The target was an RxLR effector protein from *Phytophthora megakarya*, the oomycete behind black pod disease of cacao. The chain modelled may be only one domain of it. The binder was an antibody Fv, a paired heavy and light variable domain. Structures and binding outcomes alike were computed, and nothing described here has been tested in the laboratory.

Target sequence: MIGKTNPVSDFSMITLGMMLKDVQFKQKMFKIWDKVPLPEIMHKLGASNLKDKKVAEMVTEYVQRLNRQTP

Starting design, with its heavy and light chains: VH: EVQLVESGAEVKKPGASVKVSCKASGYNFTRSLIHWVRQAPGQRLEWMGWIDPKTGYPKYSQKFQDRVTITRDTSASTAYMELSSLRSEDTAIYYCARGKWVKINTDTGFLYYGLDYWGQGTLVTVSS VL: QSALTQPASVSGSPGQSITISCTGTSSDVGEGNSMSWFQQHPGKAPKLMLYDVSKRPSGVSSRFSGSKSGNTASLTISGLQAEDEADYYCSSTDMYATAVFGGGTKLTVL

In silico complex, binder last:
Amino acid sequence: MIGKTNPVSDFSMITLGMMLKDVQFKQKMFKIWDKVPLPEIMHKLGASNLKDKKVAEMVTEYVQRLNRQTP
Amino acid sequence: EVQLVESGAEVKKPGASVKVSCKASGYNFTRSLIHWVRQAPGQRLEWMGWIDPKTGYPKYSQKFQDRVTITRDTSASTAYMELSSLRSEDTAIYYCARGKWVKINTDTGFLYYGLDYWGQGTLVTVSS
Amino acid sequence: QSALTQPASVSGSPGQSITISCTGTSSDVGEGNSMSWFQQHPGKAPKLMLYDVSKRPSGVSSRFSGSKSGNTASLTISGLQAEDEADYYCSSTDMYATAVFGGGTKLTVL
Repeated sequence: MIGKTNPVSDFSMITLGMMLKDVQFKQKMFKIWDKVPLPEIMHKLGASNLKDKKVAEMVTEYVQRLNRQTP
Repeated sequence: EVQLVESGAEVKKPGASVKVSCKASGYNFTRSLIHWVRQAPGQRLEWMGWIDPKTGYPKYSQKFQDRVTITRDTSASTAYMELSSLRSEDTAIYYCARGKWVKINTDTGFLYYGLDYWGQGTLVTVSS
Repeated sequence: QSALTQPASVSGSPGQSITISCTGTSSDVGEGNSMSWFQQHPGKAPKLMLYDVSKRPSGVSSRFSGSKSGNTASLTISGLQAEDEADYYCSSTDMYATAVFGGGTKLTVL
């Protein structure tokens, strides 16, 4: 289990790639993302990652998770 | 029903500080940003900053960063904005507003965002 | 902070359509920042009328529509009614959730 992560490594291309391939890892990373403001997550991902369709779909999934918990 | 209720009007002298509260109800307080926006008489709306109640982490506009502190108390579902070293030009109505997340635009990479619920406003008057 | 430019005032008669412009830079308007419009009646808090250029929150009349072309966002109010008389502000929100507001437009219904 990855029990300790560096905030820089939490948004790395390697980590994003693992999230795209492994649903359980993605859900664990979403819980880590819960500890970071969404605007900061967007900043750390950067515009180039957010333009990748698979990454954008994954971040949209995360946002929808937040919206289901907020009216 | 989502509501944001702000504390009452304040009268202050130059050099003092003011702390305005914004109590949220009708939704999960920790899942949305709370913004602070002010409006001096006859002037435009002016963004001051936000707080993420989930983390307690604030972001400030460059204009106010040296004098503003935004905090929250999750157990009270309340955000606070404190403005120090008050001047007469700080006379304004101070609003809190809830930020709404919508979706990511894959062409631009931006998350679309609205200020969908606002407090009633708190008049702060700074006079000598 | 950047300024978004709006006309100071606009007027129309009941039943007419009017358009309020909001012009900024490519980094404010043209590059896909989230554009919002707010209505403010005297003594009241602003109310969100449009977000993401053209989307209406629940409860906002379809008489309110929005568009963007180049560096200019536009709010159009069709079927103008007396209660539409208010101040209108555009806003640009970036990826850090920071906002810039226009100077406001006073709409008078004659």

Binder residues carry the prefix H: or L:, and target residues are named as the target's. Numbering runs sequentially along each chain, so it does not follow the usual antibody schemes.

The site was built mostly from helices, with short loops at V36–P37 and from Q69 onward. Its surface was mixed: the target's P37, L38, P39, M42, A56 and V59 offered greasy contacts, while D34, K35, H43, N67 and Q69 offered charge or polarity. In the starting model, H:W50, H:D52, H:T55 and H:Y57 from CDR-H2 lay against P37, and H:K54 reached D34 and V36. H:L33 of CDR-H1 met P39, and H:R31 met Q69. From CDR-H3, H:W101 covered L38 and P39, and H:I104 sat on M42 and V59. The light chain added L:M95 on M42, L:Y96 on H43 and L:A97 on P39.

Each round tested a pair of edits on the incumbent, the best design so far. A pair was carried forward only if it was predicted to improve on the incumbent. Because the edits came in pairs, an outcome belonged to the pair.

The first round combined H:D52N in CDR-H2 with H:T106S in CDR-H3. The pair was predicted to weaken binding, and the starting design remained the incumbent. H:D52 had rested on the target's P37 and H:T106 on A56, but neither replacement was placed reliably by the model. The asparagine kept much of aspartate's size but lost its negative charge, which may have mattered.

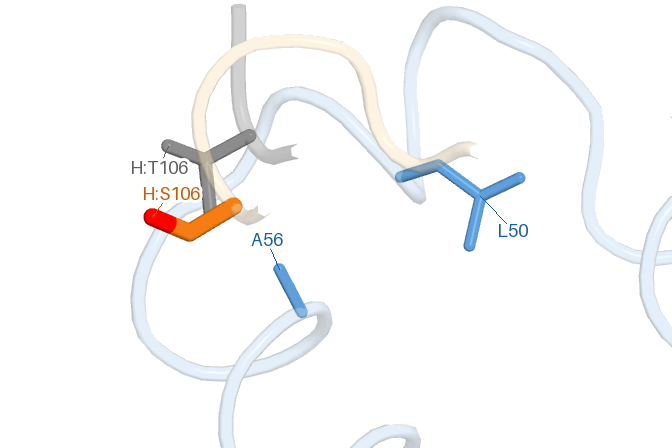
H:T106S in CDR-H3, near the target's L50 and A56, with the old side chain in gray, the new one in orange and the target's residues in blue. Only one of the repeated predictions is pictured each time, with dashes for its possible hydrogen bonds; the text goes by what most predictions agree on, which may be fewer bonds.

The next round paired H:W50V in CDR-H2 with H:G109I in CDR-H3. Binding was predicted to weaken, so neither edit was kept. H:W50 had spread over the target's P37 and P39, while H:G109 only grazed M42 and L50. The variant's side chains could not be positioned with confidence. A likely reason is that valine was too small to replace tryptophan's broad aromatic surface against the two prolines.

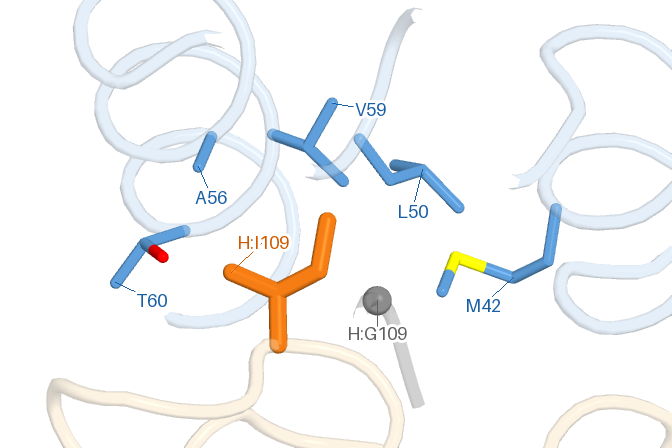
H:G109I laid onto the earlier design's pose, with the target's M42, L50, A56, V59 and T60.

Two neighbours in CDR-H3 changed together in the following round, H:T106I and H:D107E. Little change in binding was predicted, and the incumbent stood. H:T106 had touched the target's A56, whereas H:D107 had no lasting contact. The model gave no dependable position for either new side chain, so the contacts could not show whether isoleucine made any use of its extra greasy surface.

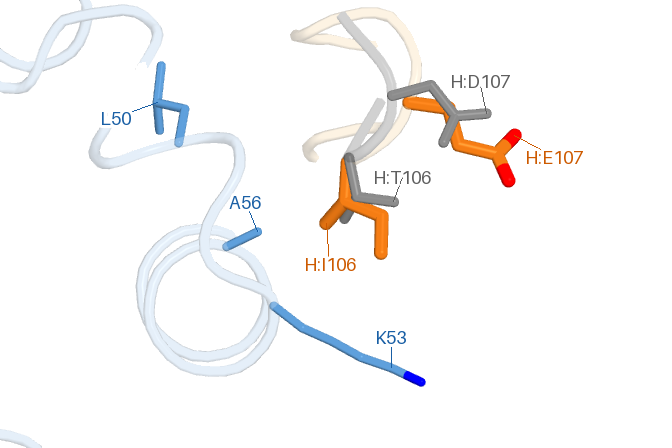
H:T106I and H:D107E, with the target's L50, K53 and A56.

Round four brought H:L33T in CDR-H1 and H:D107Y in CDR-H3. Together they were predicted to weaken binding, and the incumbent was retained. H:L33 had packed against the target's P39, while H:D107 had again made no steady contact. Where the new residues would sit remained unclear. Threonine is smaller and more polar than leucine, so a poorer match to the proline was a reasonable inference, though the tyrosine could also have contributed.

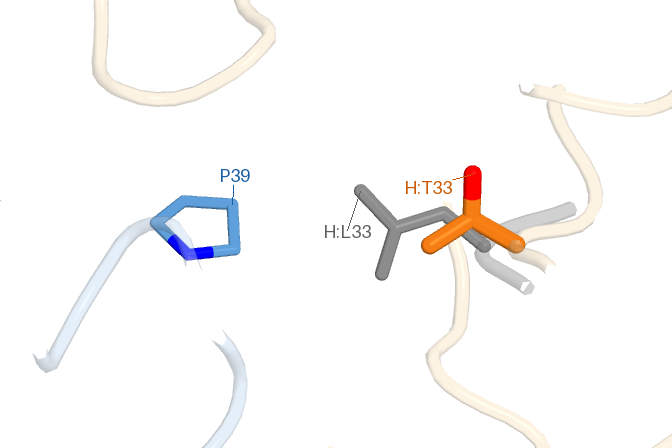
H:L33T in CDR-H1, with the target's P39.

In round five the edits were H:S32N in CDR-H1 and H:W50F in CDR-H2. The prediction was again for weaker binding, leaving the incumbent as it was. H:S32 had made only a marginal approach to the target's T70, but H:W50 had covered P37 and P39. Neither replacement had a trustworthy position. Phenylalanine kept an aromatic ring but offered less surface than tryptophan, which might account for some of the loss.

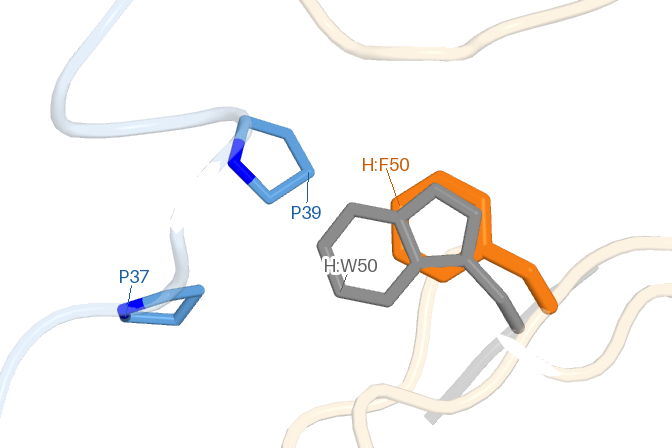
H:W50F in CDR-H2, with the target's P37 and P39.

Round six altered two CDR-H2 residues, H:D52P and H:K54E. This pair, too, was predicted to weaken binding and was not adopted. H:D52 had lain on the target's P37. H:K54 had packed on D34 and hydrogen-bonded to the backbone of V36. The model was unsure of both new side chains. The charge reversal at H:54 probably hurt, since glutamate would place a negative charge near the acidic D34.

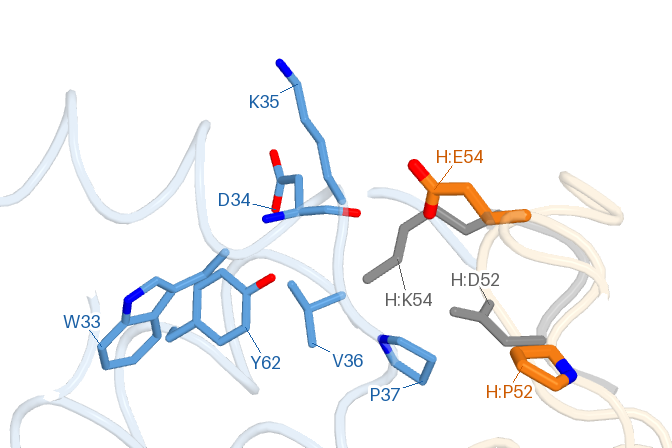
H:K54E and H:D52P, with the target's W33, D34, K35, V36, P37 and Y62.

H:R31G in CDR-H1 and H:W101F in CDR-H3 were tried next. The pair was predicted to strengthen binding by a large margin, and both edits entered the incumbent. On paper, contacts were lost: H:R31 had packed on and hydrogen-bonded to the target's Q69, while the glycine only skimmed L66 and N67. H:W101 had packed on L38 and P39, with a backbone hydrogen bond to N67; H:F101 packed on V63 instead. Elsewhere, H:I104 gained L50 and A56, and H:L111 gained M42. The smaller side chains may have allowed this greasier arrangement, but the two edits were not separated.

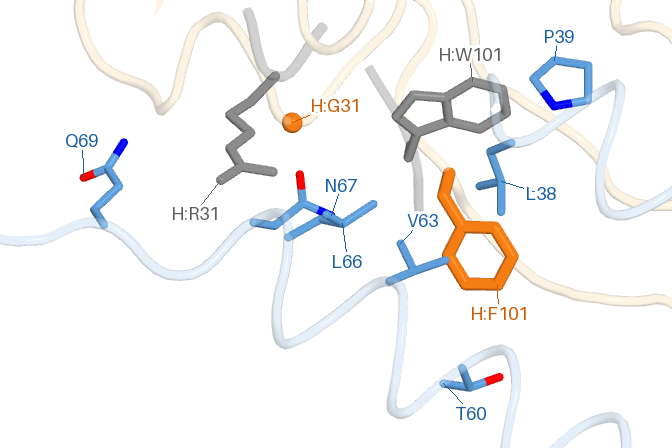
H:W101F and H:R31G, with the target's L38, P39, T60, V63, L66, N67 and Q69.

On that new background, the next round tested H:Y57K in CDR-H2 with H:L111A in CDR-H3. Binding was predicted to strengthen, and both edits were carried forward. H:K57 kept the tyrosine's contact with the target's P37. H:A111 kept M42 but gave up L38. Meanwhile H:N28 gained a hydrogen bond to the backbone of Q69, H:D52 gained one to the backbone of L38, and H:F101 added M42. Trimming H:111 may have eased the fit around these residues, though the contacts did not show which edit helped.

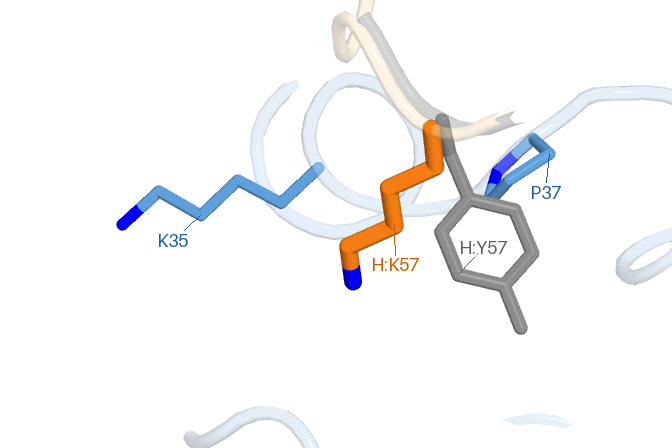
H:Y57K in CDR-H2, with the target's K35 and P37.

H:N28M in CDR-H1 and H:D107Q in CDR-H3 followed. They were predicted to leave binding about the same, so the incumbent was not replaced. H:N28 had hydrogen-bonded to the backbone of the target's L66 and Q69 and packed on N67 and Q69. Methionine kept the packing but lost those hydrogen bonds, while H:G31 gained one to N67 through its own backbone. That exchange may have balanced out. H:107 stayed at the fringe, near K51, with either residue.

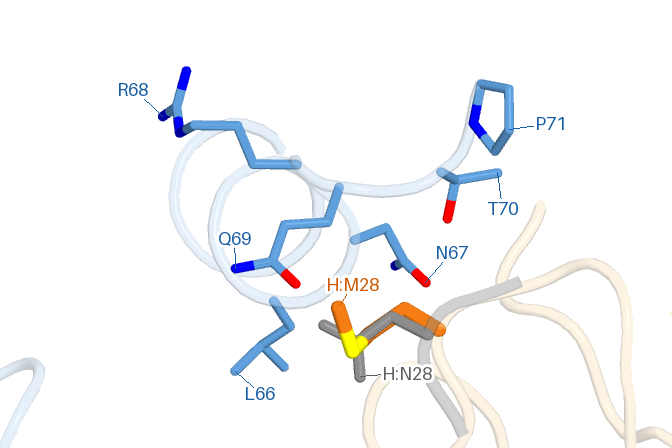
H:N28M in CDR-H1, with the target's L66, N67, R68, Q69, T70 and P71.

One edit from each chain came next: H:G31S in CDR-H1 and L:Y96N in CDR-L3. No real change was predicted, and the incumbent held. The serine packed on the target's L66 and N67 and hydrogen-bonded to N67, where glycine had barely reached them. L:Y96 had packed on and hydrogen-bonded to H43, but L:N96 made only slight contact there. Gains at one edge may have offset losses at the other.

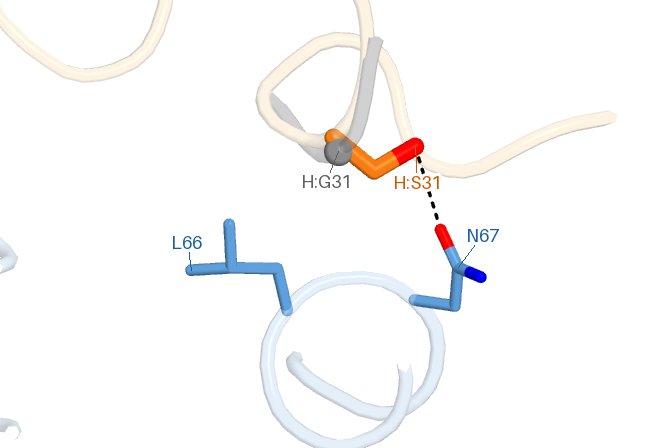
H:G31S in CDR-H1, with the target's L66 and N67.

The following round joined H:L33F in CDR-H1 to L:Y96K in CDR-L3. The pair was predicted to weaken binding and was set aside. H:F33 still packed on the target's P39, and L:K96 still packed on H43 but without the tyrosine's hydrogen bond. That lost bond was a doubtful explanation by itself, because L:Y96N had lost it too without a predicted penalty. The bulkier phenylalanine may have fitted less well than leucine.

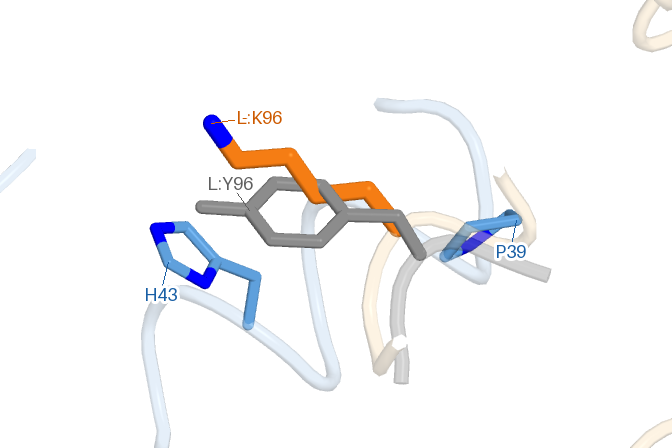
L:Y96K in CDR-L3, with the target's P39 and H43.

H:S32Y in CDR-H1 was then paired with L:M95E in CDR-L3. Binding was predicted to strengthen, and both edits joined the incumbent. H:S32 had only brushed the target's N67; the tyrosine packed on it. L:E95 remained a peripheral neighbour of P39 and H43, as the methionine had been, but no longer approached M42. Some contacts disappeared, including the hydrogen bond from H:D52 to the backbone of L38. The larger surface of H:Y32 was a plausible source of the gain, although the glutamate's share was unknown.

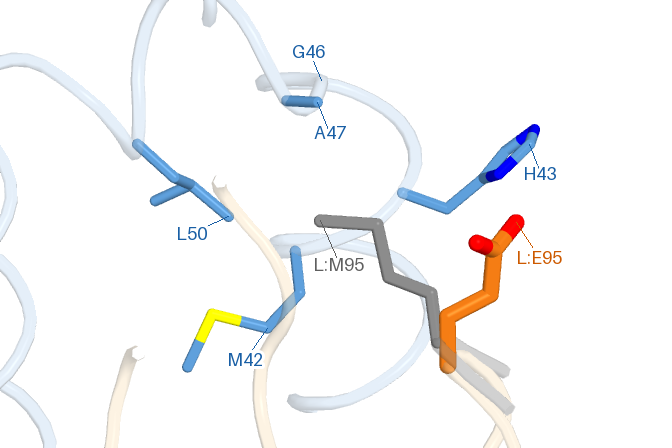
L:M95E in CDR-L3, with the target's M42, H43, G46, A47 and L50.

H:D52M in CDR-H2 and L:E95D in CDR-L3 made up the next pair. Weaker binding was predicted, so the incumbent stayed. The methionine kept the target's P37 and added L66, while L:D95 gained a hydrogen bond to H43. Against these gains, H:K54 lost its hydrogen bond to the backbone of V36, and L:Y96 lost its own to H43. Those losses might explain the result, but the direct contacts of the edited residues did not.

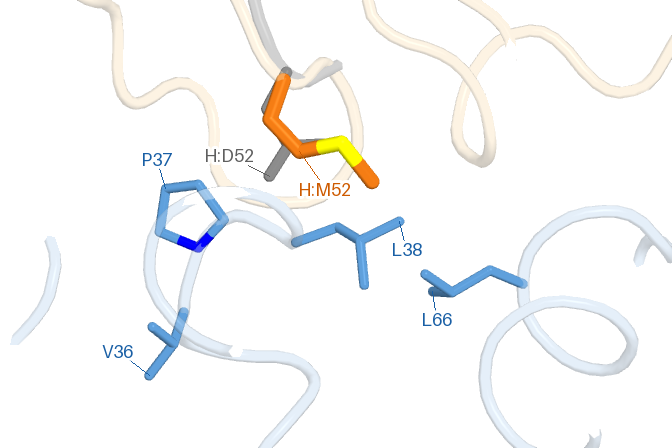
H:D52M in CDR-H2, with the target's V36, P37, L38 and L66.

The next round returned H:32 to its original residue with H:Y32S and changed CDR-H3 with H:F101Y. Binding was predicted to weaken, and neither edit was taken up. H:Y32 had packed on the target's N67, whereas the serine had no steady partner. H:Y101 kept L38, M42 and V63 and gained a hydrogen bond to T60. The lost surface at H:32 offered one explanation, but a cost from the added polarity at H:101 could not be excluded.

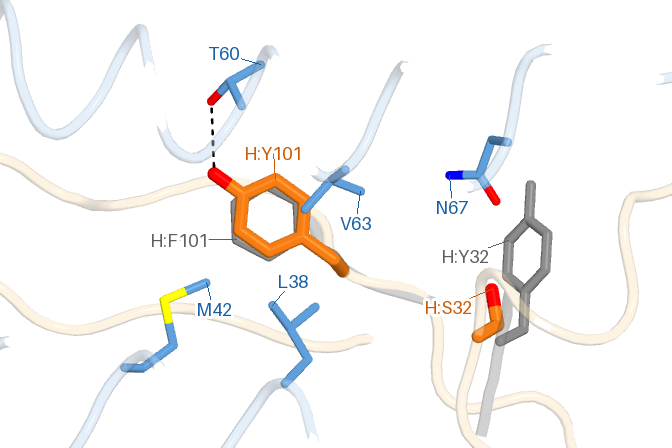
H:F101Y and H:Y32S, with the target's L38, M42, T60, V63 and N67.

Two CDR-H1 edits, H:N28Y and H:G31L, were tested together. They were predicted to weaken binding severely, and the incumbent was kept. H:N28 had packed on the target's Q69 and hydrogen-bonded to the backbone of L66 and Q69; the tyrosine packed on T70 instead. H:L31 gained packing on L66 and N67, but H:Y32 lost N67. Losing the asparagine's hydrogen bonds could not be the whole story, because H:N28M had lost them without a predicted penalty. Crowding from two larger side chains was a plausible cause.

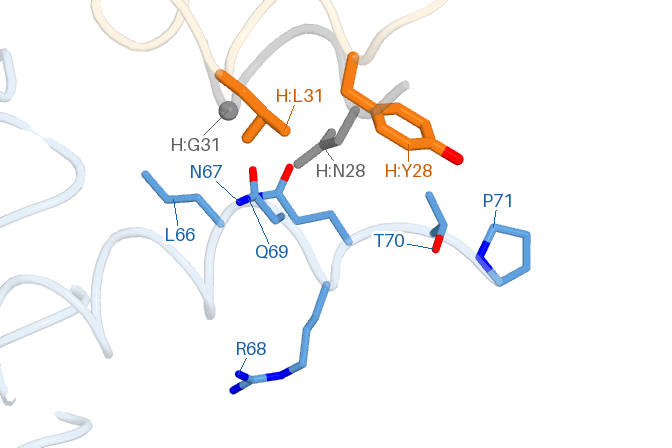
H:N28Y and H:G31L, with the target's L66, N67, R68, Q69, T70 and P71.

H:D107A in CDR-H3 came with L:E31D in CDR-L1. Binding was predicted to stay much the same, and the incumbent was unchanged. H:107 came only marginally close to the target's K51 before and after, and L:31 had no steady contact with either acid. Their remoteness from the main interface probably explained the small effect.

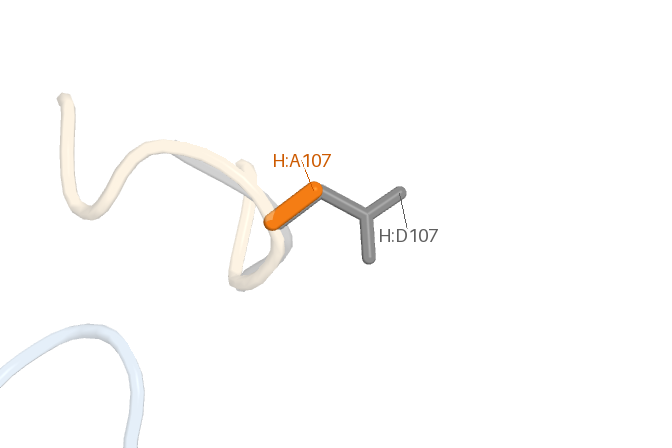
H:D107A in CDR-H3, where no target residue lies close enough to be drawn.

CDR-H3 then received H:T108S and H:F110Y. Again, hardly any difference in binding was predicted, and the pair was not adopted. Both threonine and serine sat loosely near the target's A47 and K51. Neither phenylalanine nor tyrosine at H:110 made a steady contact. Each edit changed little in size, which fitted the muted result.

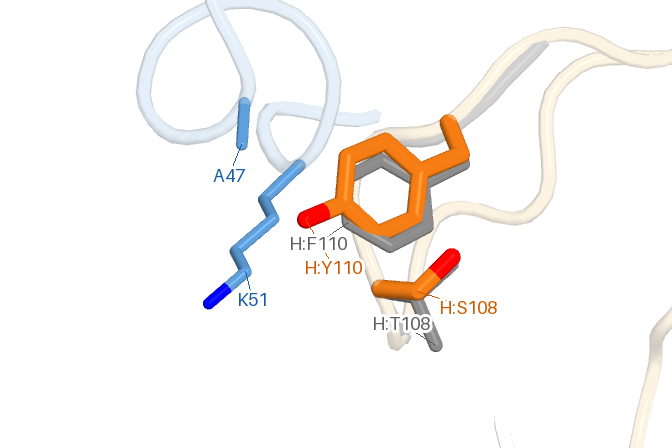
H:T108S and H:F110Y, with the target's A47 and K51.

H:K54R in CDR-H2 was tried alongside H:G109T in CDR-H3. The pair was predicted to weaken binding by a large margin, so the incumbent was retained. Arginine preserved lysine's contacts, packing on the target's D34 and L66 and hydrogen-bonding to the backbone of D34 and V36. H:T109 lost the glycine's light contacts with G46, A47, L50 and K51. Farther away, H:Y32 lost N67 and H:I104 lost L50. Bulk at H:109 may have disturbed the loop, but the contacts did not settle the cause.

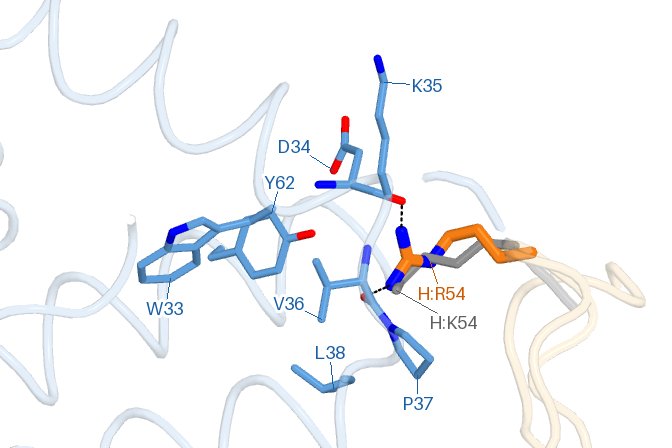
H:K54R in CDR-H2, with the target's W33, D34, K35, V36, P37, L38 and Y62.

The best design was therefore the incumbent carrying H:R31G, H:S32Y, H:Y57K, H:W101F, H:L111A and L:M95E. It was predicted to bind far more strongly than the starting design.

Final design: VH: EVQLVESGAEVKKPGASVKVSCKASGYNFTGYLIHWVRQAPGQRLEWMGWIDPKTGKPKYSQKFQDRVTITRDTSASTAYMELSSLRSEDTAIYYCARGKFVKINTDTGFAYYGLDYWGQGTLVTVSS VL: QSALTQPASVSGSPGQSITISCTGTSSDVGEGNSMSWFQQHPGKAPKLMLYDVSKRPSGVSSRFSGSKSGNTASLTISGLQAEDEADYYCSSTDEYATAVFGGGTKLTVL

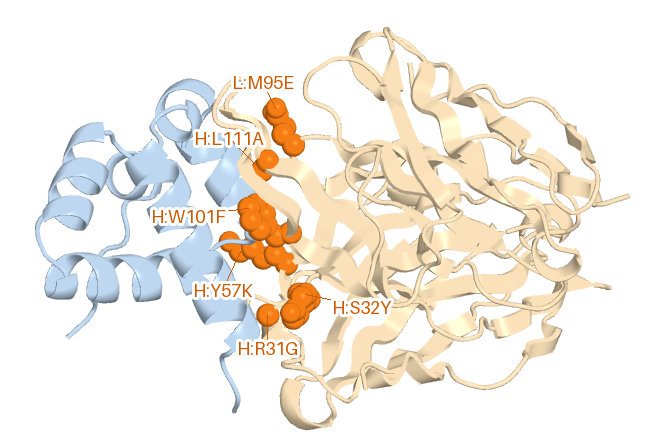
The whole final complex, with the target in pale blue, the binder in pale orange and the side chains that differ from the start as orange spheres.

Taken together, the predictions favored a binder that matched this target's greasy ridge with well-sized side chains and used polar groups at its edges. Against P37 and P39, they favored keeping tryptophan at H:50 and leucine at H:33; smaller or larger substitutes appeared only in weaker pairs. In CDR-H3, phenylalanine at H:101 suited L38, M42 and V63, with isoleucine at H:104 reaching M42, L50, A56 and V59. Alanine at H:111 belonged to a favorable pair, as did lysine at H:57, which still covered P37.

At the polar edge, lysine at H:54 served D34 and V36. Glutamate there was a poor prospect, and even arginine came in a much weaker pair. Aspartate at H:52 was worth keeping, since asparagine, proline and methionine all appeared in losing pairs. Tyrosine at H:32 suited N67, beside a small residue at H:31: glycine or serine was tolerated, but leucine came with a severe loss. Asparagine or methionine was acceptable at H:28, whereas tyrosine was suspect. On the light chain, L:Y96 offered H43 an aromatic, polar partner, though asparagine cost little in its pair. Glutamate at L:95 was favored over aspartate only within the pairs tested.

Bulk at H:109 was best avoided, while H:107, H:108 and H:110 seemed to offer little leverage. All of this advice keeps the doubt of paired edits: no round isolated a single change, and a new contact did not reliably bring stronger predicted binding.